Substitutions in a minibinder designed against a cupin domain-containing protein

The target was a cupin domain-containing protein from Algiphilus sp.

Target sequence: MNGRVFAGLLWCGVIGFVAPHPLPAAEALLPADYGHFDLAAVRAELPKESDRAMVERRLVDNGGTGVRVFRVYRPIAAHYHHYSDTVLKVLAGEADLVIDGGEPLHVQPGDVVFWRAEVVHAVTGVRKGPVDFLAIDTPVRRPDDVQWAASP

Starting binder sequence: MFNVTYEGDDPEKAREAMEELEEIYSRGLKAFRDYYDNPNATPEEKAEALRKLKEVFEENRALRKKYPGYFEVLMDSVEHVIDQLIKYVETH

Backbone model:
């Protein structure tokens, strides 16, 4: 979005002038090359309850690596990601996962799970919710990368 | 069968719900991709993408009310994904 700021347009004639308007503040500038994150502080900013199945906070989004914290309140339907591998670490709460049609996997804080792109996965249950995950994506996820498993 | 289920007892309603959901999600993806894949998108094109995505968001919610008990988890997950697409367009 930064390349479309109209700050420079400013001296055009009155009728043809498009005044810059405040763009919405970008999400806090995300570090590209290095960083440090207090995950307890990040988790504290997430809502305790939500009308959404999950919420997320992006920490790193530099094209090559995505780092996210997300909170799951309810089950998530089976799907896969077209392009990105995912590593998850459970930070809090407990859930049931099904990965690649396997047996239900009960996960708890400290557990790490992993799947490559195109591996189907689901959160089939939230046992002690909400469940917080640290996610590392390789490469960073394309926002439209979700394919539902039992649908086209 | 990996993880898309329905709990209702009417196979014709399930088929209808899935067809409508697929059409809604496909339009959402297209609206997003028309913006995302355009490196020279104008403010008007951004606004149009947001309008379409917000419309699709509301259509998915209406679909959930129209077919209670059919694909509840899936439609809830679709709502989340559409919301994420909206937020992406709003911030980029």
């Amino acid at each position: 979005m930064n390349g479309r700021v109209f700050a420079g347009l400013l001296w055009c004639g009155v009728i043809g002038f498009v005044a810059p308007h405040p763009l919405p503040a970008a999400e806090a500038l995300l570090p590209a090359d290095y960083g440090h994150f207090d995950l307890a502080a990040v988790r504290a900013e997430l809502p305790k309850e939500s009308d959404r199945a999950m919420v997320e906070r992006r920490l790193v989004d530099n094209g090559g690596t995505g780092v996210r914290v997300f909170r799951v309140y309810r089950p998530i339907a089976a799907h896969y990601h077209h392009y990105s591998d995912t590593v998850l670490k459970v930070l809090a709460g407990e859930a049931d996962l099904v990965i690649d049609g396997g047996e239900p996997l009960h996960v708890q804080p400290g557990d790490v799970v992993f799947w490559r792109a195109e591996v189907v996965h689901a959160v089939t249950g939230v046992r002690k919710g909400p469940v917080d995950f640290l996610a590392i994506d390789t490469p960073v996820r394309r926002p439209d990368d979700v394919q539902w498993a039992a649908s086209p | 069968m990996f993880n898309v289920t329905y709990e209702g007892d009417d196979p014709e309603k399930a088929r209808e719900a899935m067809e409508e959901l697929e059409e809604i999600y496909s339009r959402g993806l297209k609206a997003f991709r028309d913006y995302y894949d355009n490196p020279n998108a104008t403010p008007e094109e951004k606004a149009e993408a947001l309008r379409k995505l917000k419309e699709v968001f509301e259509e998915n919610r209406a679909l959930r009310k129209k077919y209670p008990g059919y694909f509840e988890v899936l439609m809830d997950s679709v709502e989340h994904v559409i919301d994420q697409l909206i937020k992406y367009v709003e911030t980029h």

All structures and binding effects were computed, and would need to be confirmed by experiment.

(1) D37Y+K46I scored far below the starting design, the initial parent sequence, and gave no reliable binding pose. Binder Asp37 in helix 1 had formed a salt bridge with target Arg142, which neutral tyrosine cannot reproduce. Binder Lys46 in helix 2 had made no stable contact.

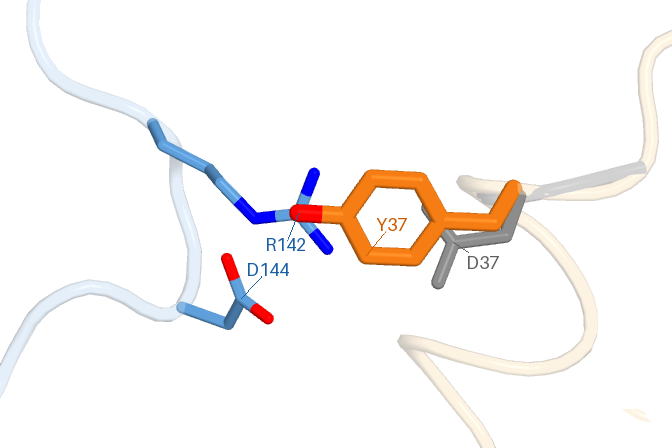
D37Y on the parent pose near target Arg142 and Asp144, with the old side chain gray, the new one orange and target residues blue. In every panel, a dashed line is a polar contact in that particular model; only those that persist from model to model count as bonds in the text.

(2) Y25L+R33K greatly decreased predicted affinity, leaving the pose uncertain. In helix 1, binder Tyr25 had packed against target Trp148 and hydrogen-bonded to the Val146 backbone, while binder Arg33 had held target Asp144 by a salt bridge and a hydrogen bond. Leucine lacks the ring and hydroxyl, and lysine offers fewer hydrogen-bond donors than arginine.

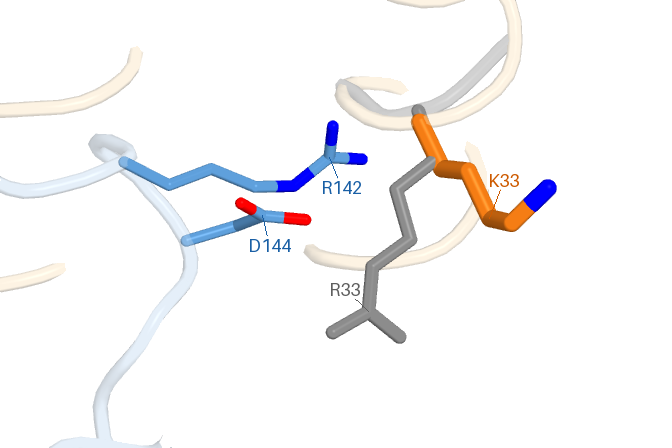
R33K on the parent pose, with target Arg142 and Asp144.

(3) E22A+L74V was expected to be a much weaker binder and could not be placed reliably. Binder Glu22 had rested against target Pro152, and Leu74 in helix 3 against target Ala77 and Trp148. The shorter replacements may have left gaps.

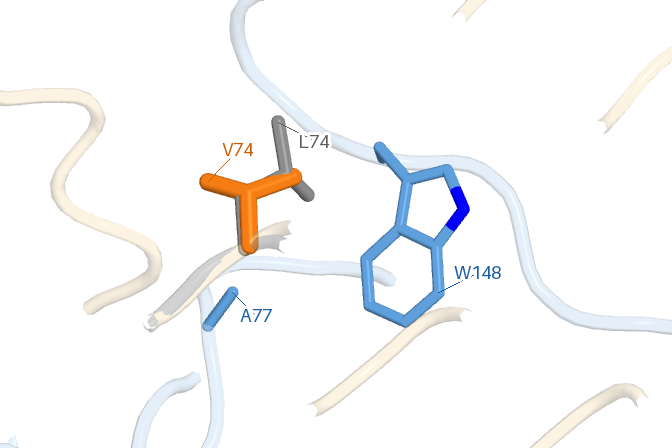
L74V on the parent pose, with target Ala77 and Trp148.

(4) F32L+L85F scored far below the parent sequence, with no well-defined pose. Binder Phe32 and Leu85 had both packed against target Pro143 and Asp144, from helices 1 and 3. Exchanging them preserved hydrophobicity but may have spoiled their joint fit.

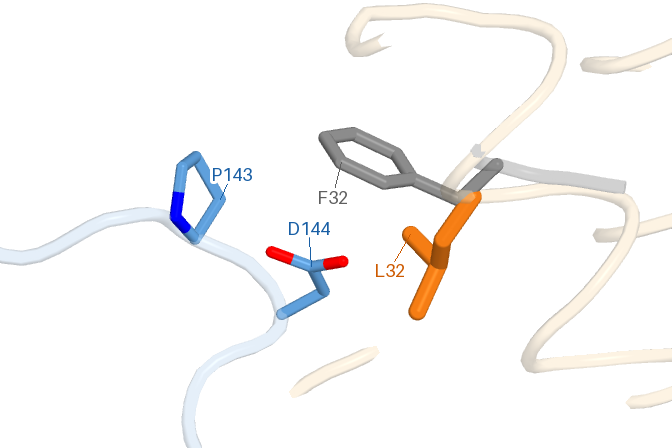
F32L on the parent pose, with target Pro143 and Asp144.

(5) With Y25K+F32D, predicted affinity decreased sharply and no dependable pose emerged. Charged groups replaced the binder rings that had covered target Trp148 and Pro143. The new aspartate might also have repelled target Asp144.

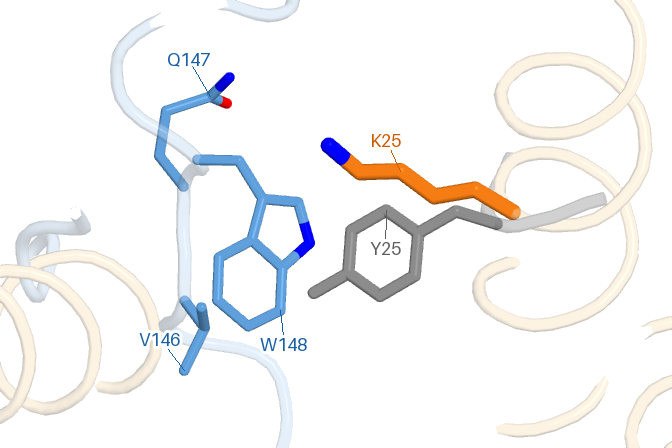
Y25K on the parent pose, with target Val146, Gln147 and Trp148.

(6) Y25F+H92N also scored far below the parent sequence and lacked a reliable pose. Phenylalanine kept the ring of binder Tyr25 but removed its hydroxyl, the likely donor to the target Val146 backbone. Binder His92 had only grazed target Arg58, so the hydroxyl was the more plausible cause, though it was not tested alone.

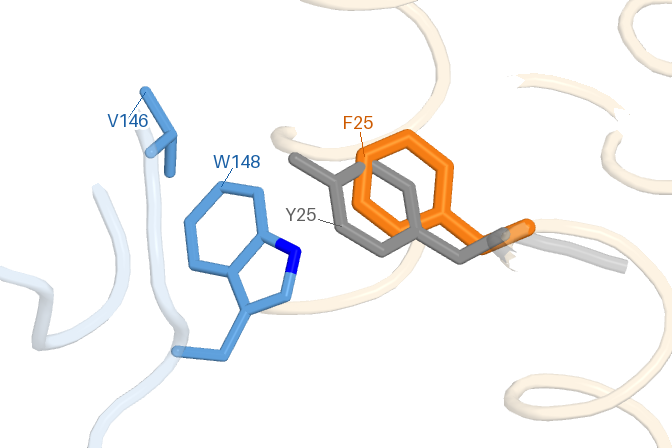
Y25F on the parent pose, with target Val146 and Trp148.

(7) E22W+F57L was expected to bind much more weakly. Binder residue 22 moved from target Pro152 to Trp11, and residue 57 in helix 2 stopped packing against target Arg52. In the shifted pose, the binder's amino-terminal segment paired with target Arg4 and Phe6, while binder Arg33 lost its hydrogen bond and packing with target Asp144.

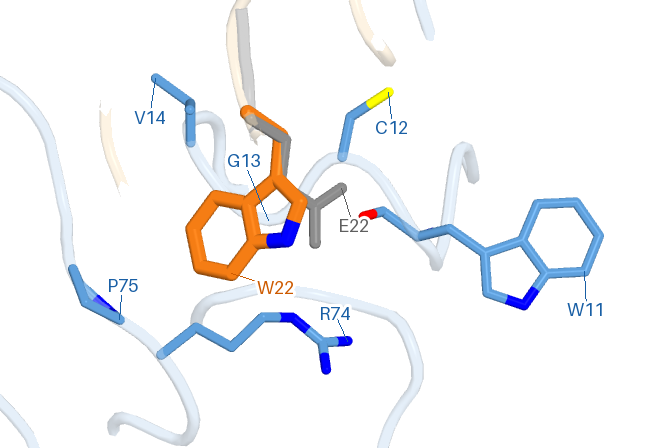
E22W near target Trp11, Arg74 and Pro75, with the parent laid onto the new pose.

(8) D83E+K87E scored above the parent sequence and replaced it. In helix 3, binder Glu83 kept the salt bridge to target Arg52, and Glu87 formed one with target Arg58, whereas Lys87 had made no stable contact. Acidic side chains appeared to complement these arginines. As the pose shifted, binder His80 gained a hydrogen bond to target Glu56, Tyr25 and Arg33 lost theirs to the target backbone, and binder Arg64 approached target Arg74.

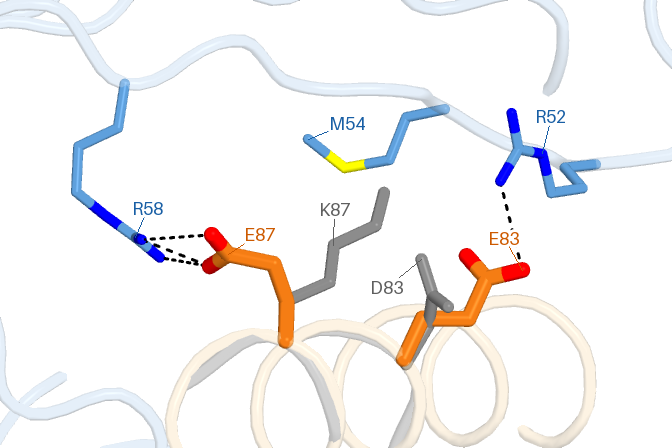
D83E+K87E near target Arg52, Met54 and Arg58, with the previous parent laid onto the new pose.

(9) E22D+D37E decreased predicted affinity relative to the new parent. Binder Glu22 had come to rest on target Leu10, a contact the shorter aspartate lost. Binder residue 37 only brushed target Arg142 at either length. Binder Tyr25 and Arg33 regained their hydrogen bonds to the target backbone, evidently without compensating.

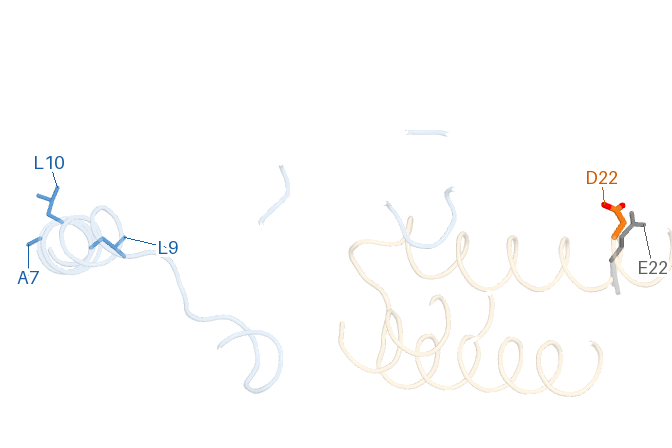
E22D, with target Ala7, Leu9 and Leu10.

(10) R33N+D76E scored far below the parent sequence. Short, neutral Asn33 gave up the binder's salt bridge to target Asp144, a likely cost. Binder Glu76 retained the bridge to target Arg74 and added packing on Ala53, but the hydrogen bond from binder His80 to target Glu56 disappeared.

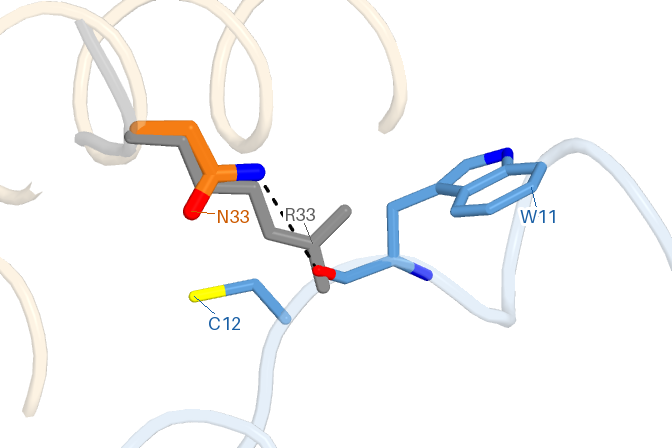
R33N near target Trp11 and Cys12, with the parent laid onto the new pose.

(11) V4G+T5S was expected to be a weaker binder. In the binder's amino-terminal loop, Val4 had packed against target Ala150 and Thr5 had grazed target Arg4. Neither smaller residue held a contact, and glycine may have loosened the loop. Binder His80 again lost its bond to target Glu56.

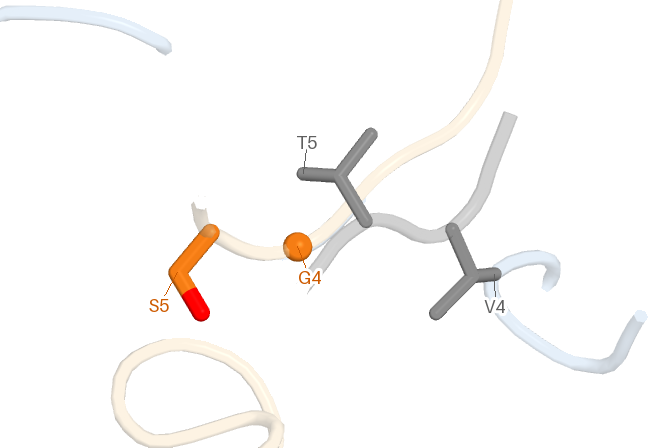
V4G+T5S, with the parent laid onto the new pose and no target residue near enough to show.

(12) M18F+E22K left predicted affinity essentially unchanged, and the parent sequence was retained. Binder Met18 and Glu22 had lain by target Leu10. Phe18 instead packed against target Phe6 and Trp11, and Lys22 against Trp11. Added packing on this hydrophobic stretch brought no apparent net benefit.

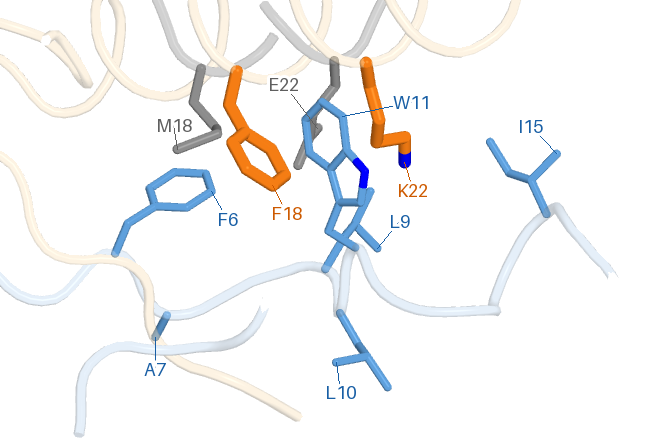
M18F+E22K, with target Phe6, Leu10 and Trp11.

(13) For E7Y+S26Y, predicted affinity decreased. Binder Glu7 had packed against target Asn2, whereas Tyr7 found no stable partner. Binder Tyr26 only skimmed target Gln147, where serine had made no lasting contact. The rings thus added little, and binder His80 lost its bond to target Glu56.

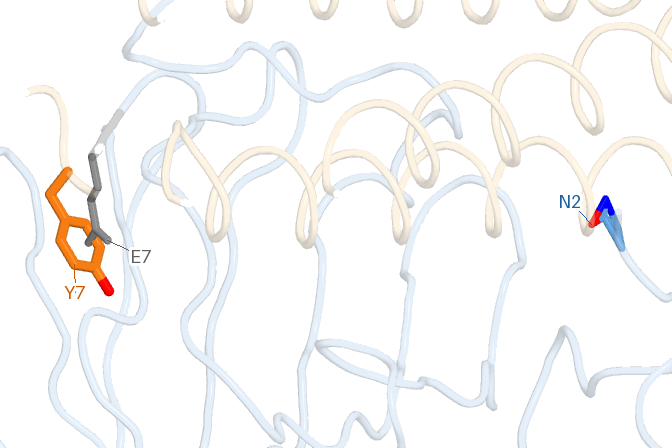
E7Y, with target Asn2.

(14) L85K+Y88F scored far below the parent sequence. Binder Phe88 still packed against target Pro143, but Lys85 exchanged leucine's packing on target Pro143 and Asp144 for a hydrogen bond to the Pro143 backbone. A charge was probably ill suited to this nonpolar contact. Binder Tyr36 and His80 also lost their respective contacts with target Arg142 and Glu56.

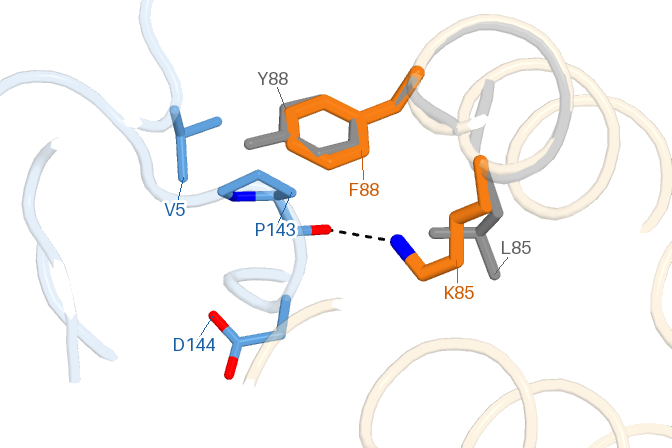
L85K+Y88F near target Val5, Pro143 and Asp144, with the parent laid onto the new pose.

(15) D37L+R64D was expected to be a much weaker binder. Binder Leu37 kept only a marginal contact with target Arg142 and could not complement its charge. Binder Asp64 in helix 2 removed the like-charge pairing with target Arg74 but formed no salt bridge. These changes and the lost bond from binder His80 to target Glu56 did not clearly explain so large a decrease.

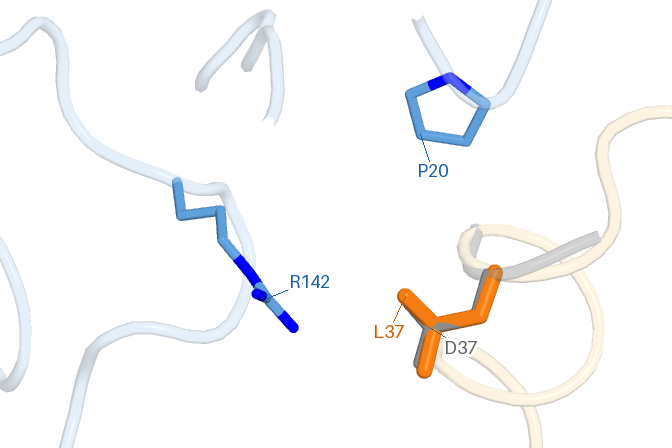
D37L near target Pro20 and Arg142, with the parent laid onto the new pose.

(16) A large decrease in predicted affinity followed L29D+N38D. Binder residue 29, formerly just touching target Gly13, Val14 and Asp144, now placed a carboxylate against target Phe17, probably a poor match. Binder residue 38 had no stable contact in either form. Binder Phe32 and Tyr36 lost their packing on target Asp144 and Arg142, respectively.

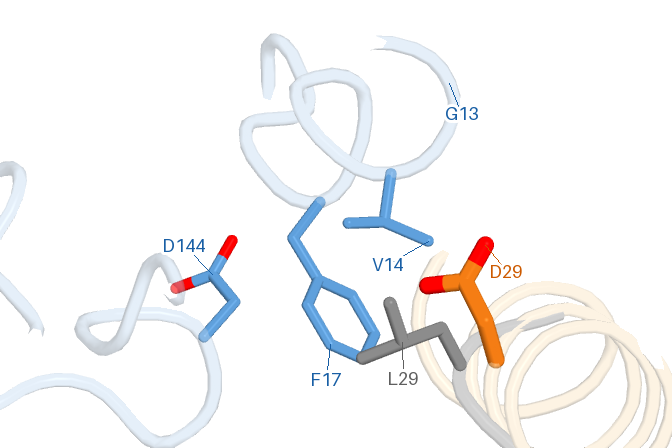
L29D, with target Gly13, Val14, Phe17 and Asp144.

(17) T5P+L85F increased predicted affinity and became the parent sequence. Binder Phe85 packed against target Pro143 and Asp144, as leucine had, and Pro5 lightly touched target Ala150, whereas Thr5 had grazed Arg4. Proline may have stiffened the binder's amino-terminal loop, which gained hydrogen bonds to target Gln147 and Trp148 and packing on Ala149. Unlike in variant 4, Phe85 was accompanied by Phe32, suggesting that its effect depended on context, although neither substitution was tested alone.

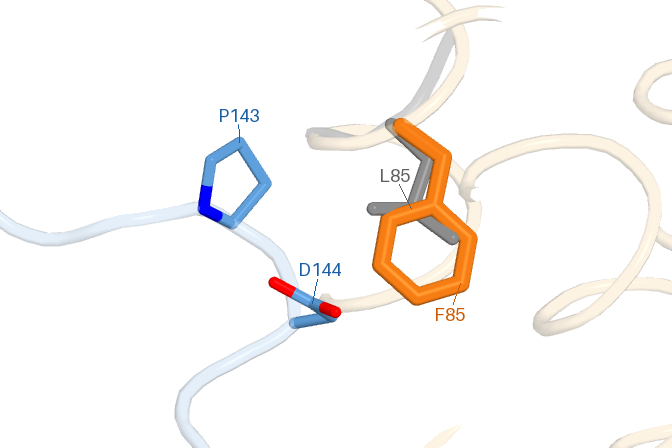
L85F near target Pro143 and Asp144, with the previous parent laid onto the new pose.

The best design, T5P+D83E+L85F+K87E, scored far above the starting design and had a confidently predicted interface.

Final binder sequence: MFNVPYEGDDPEKAREAMEELEEIYSRGLKAFRDYYDNPNATPEEKAEALRKLKEVFEENRALRKKYPGYFEVLMDSVEHVIEQFIEYVETH

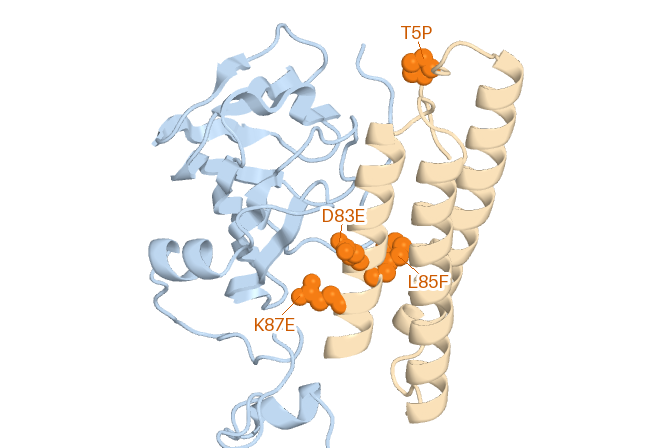
The final complex, with the target pale blue, the binder pale orange and the substituted side chains as orange spheres.

Overall, the predictions favored nonpolar packing on two target loop sites, with complementary charges nearby. Target Trp148 was met by binder Tyr25, which also hydrogen-bonded to it, and by Leu74, Val78 and Val81. Target Pro143 was covered by the rings of binder Phe32, Phe85 and Tyr88. Acidic binder residues at 76, 83 and 87 paired with target Arg74, Arg52 and Arg58, while binder Arg33 and Arg61 paired with target Asp144 and Asp51. Binder Ser77 and His80 hydrogen-bonded to the target Ala77 backbone and Glu56, and the binder's amino-terminal backbone ran along target Gln147 to Ala150.

Because substitutions were always paired, individual roles remained inferences. With that limit, the predictions disfavored replacing binder Tyr25, Phe32, Arg33 or Asp37, shrinking Val4 or Leu74, and introducing charge at binder positions 29 or 85. Extra aromatic packing on target Trp11 offered no predicted gain.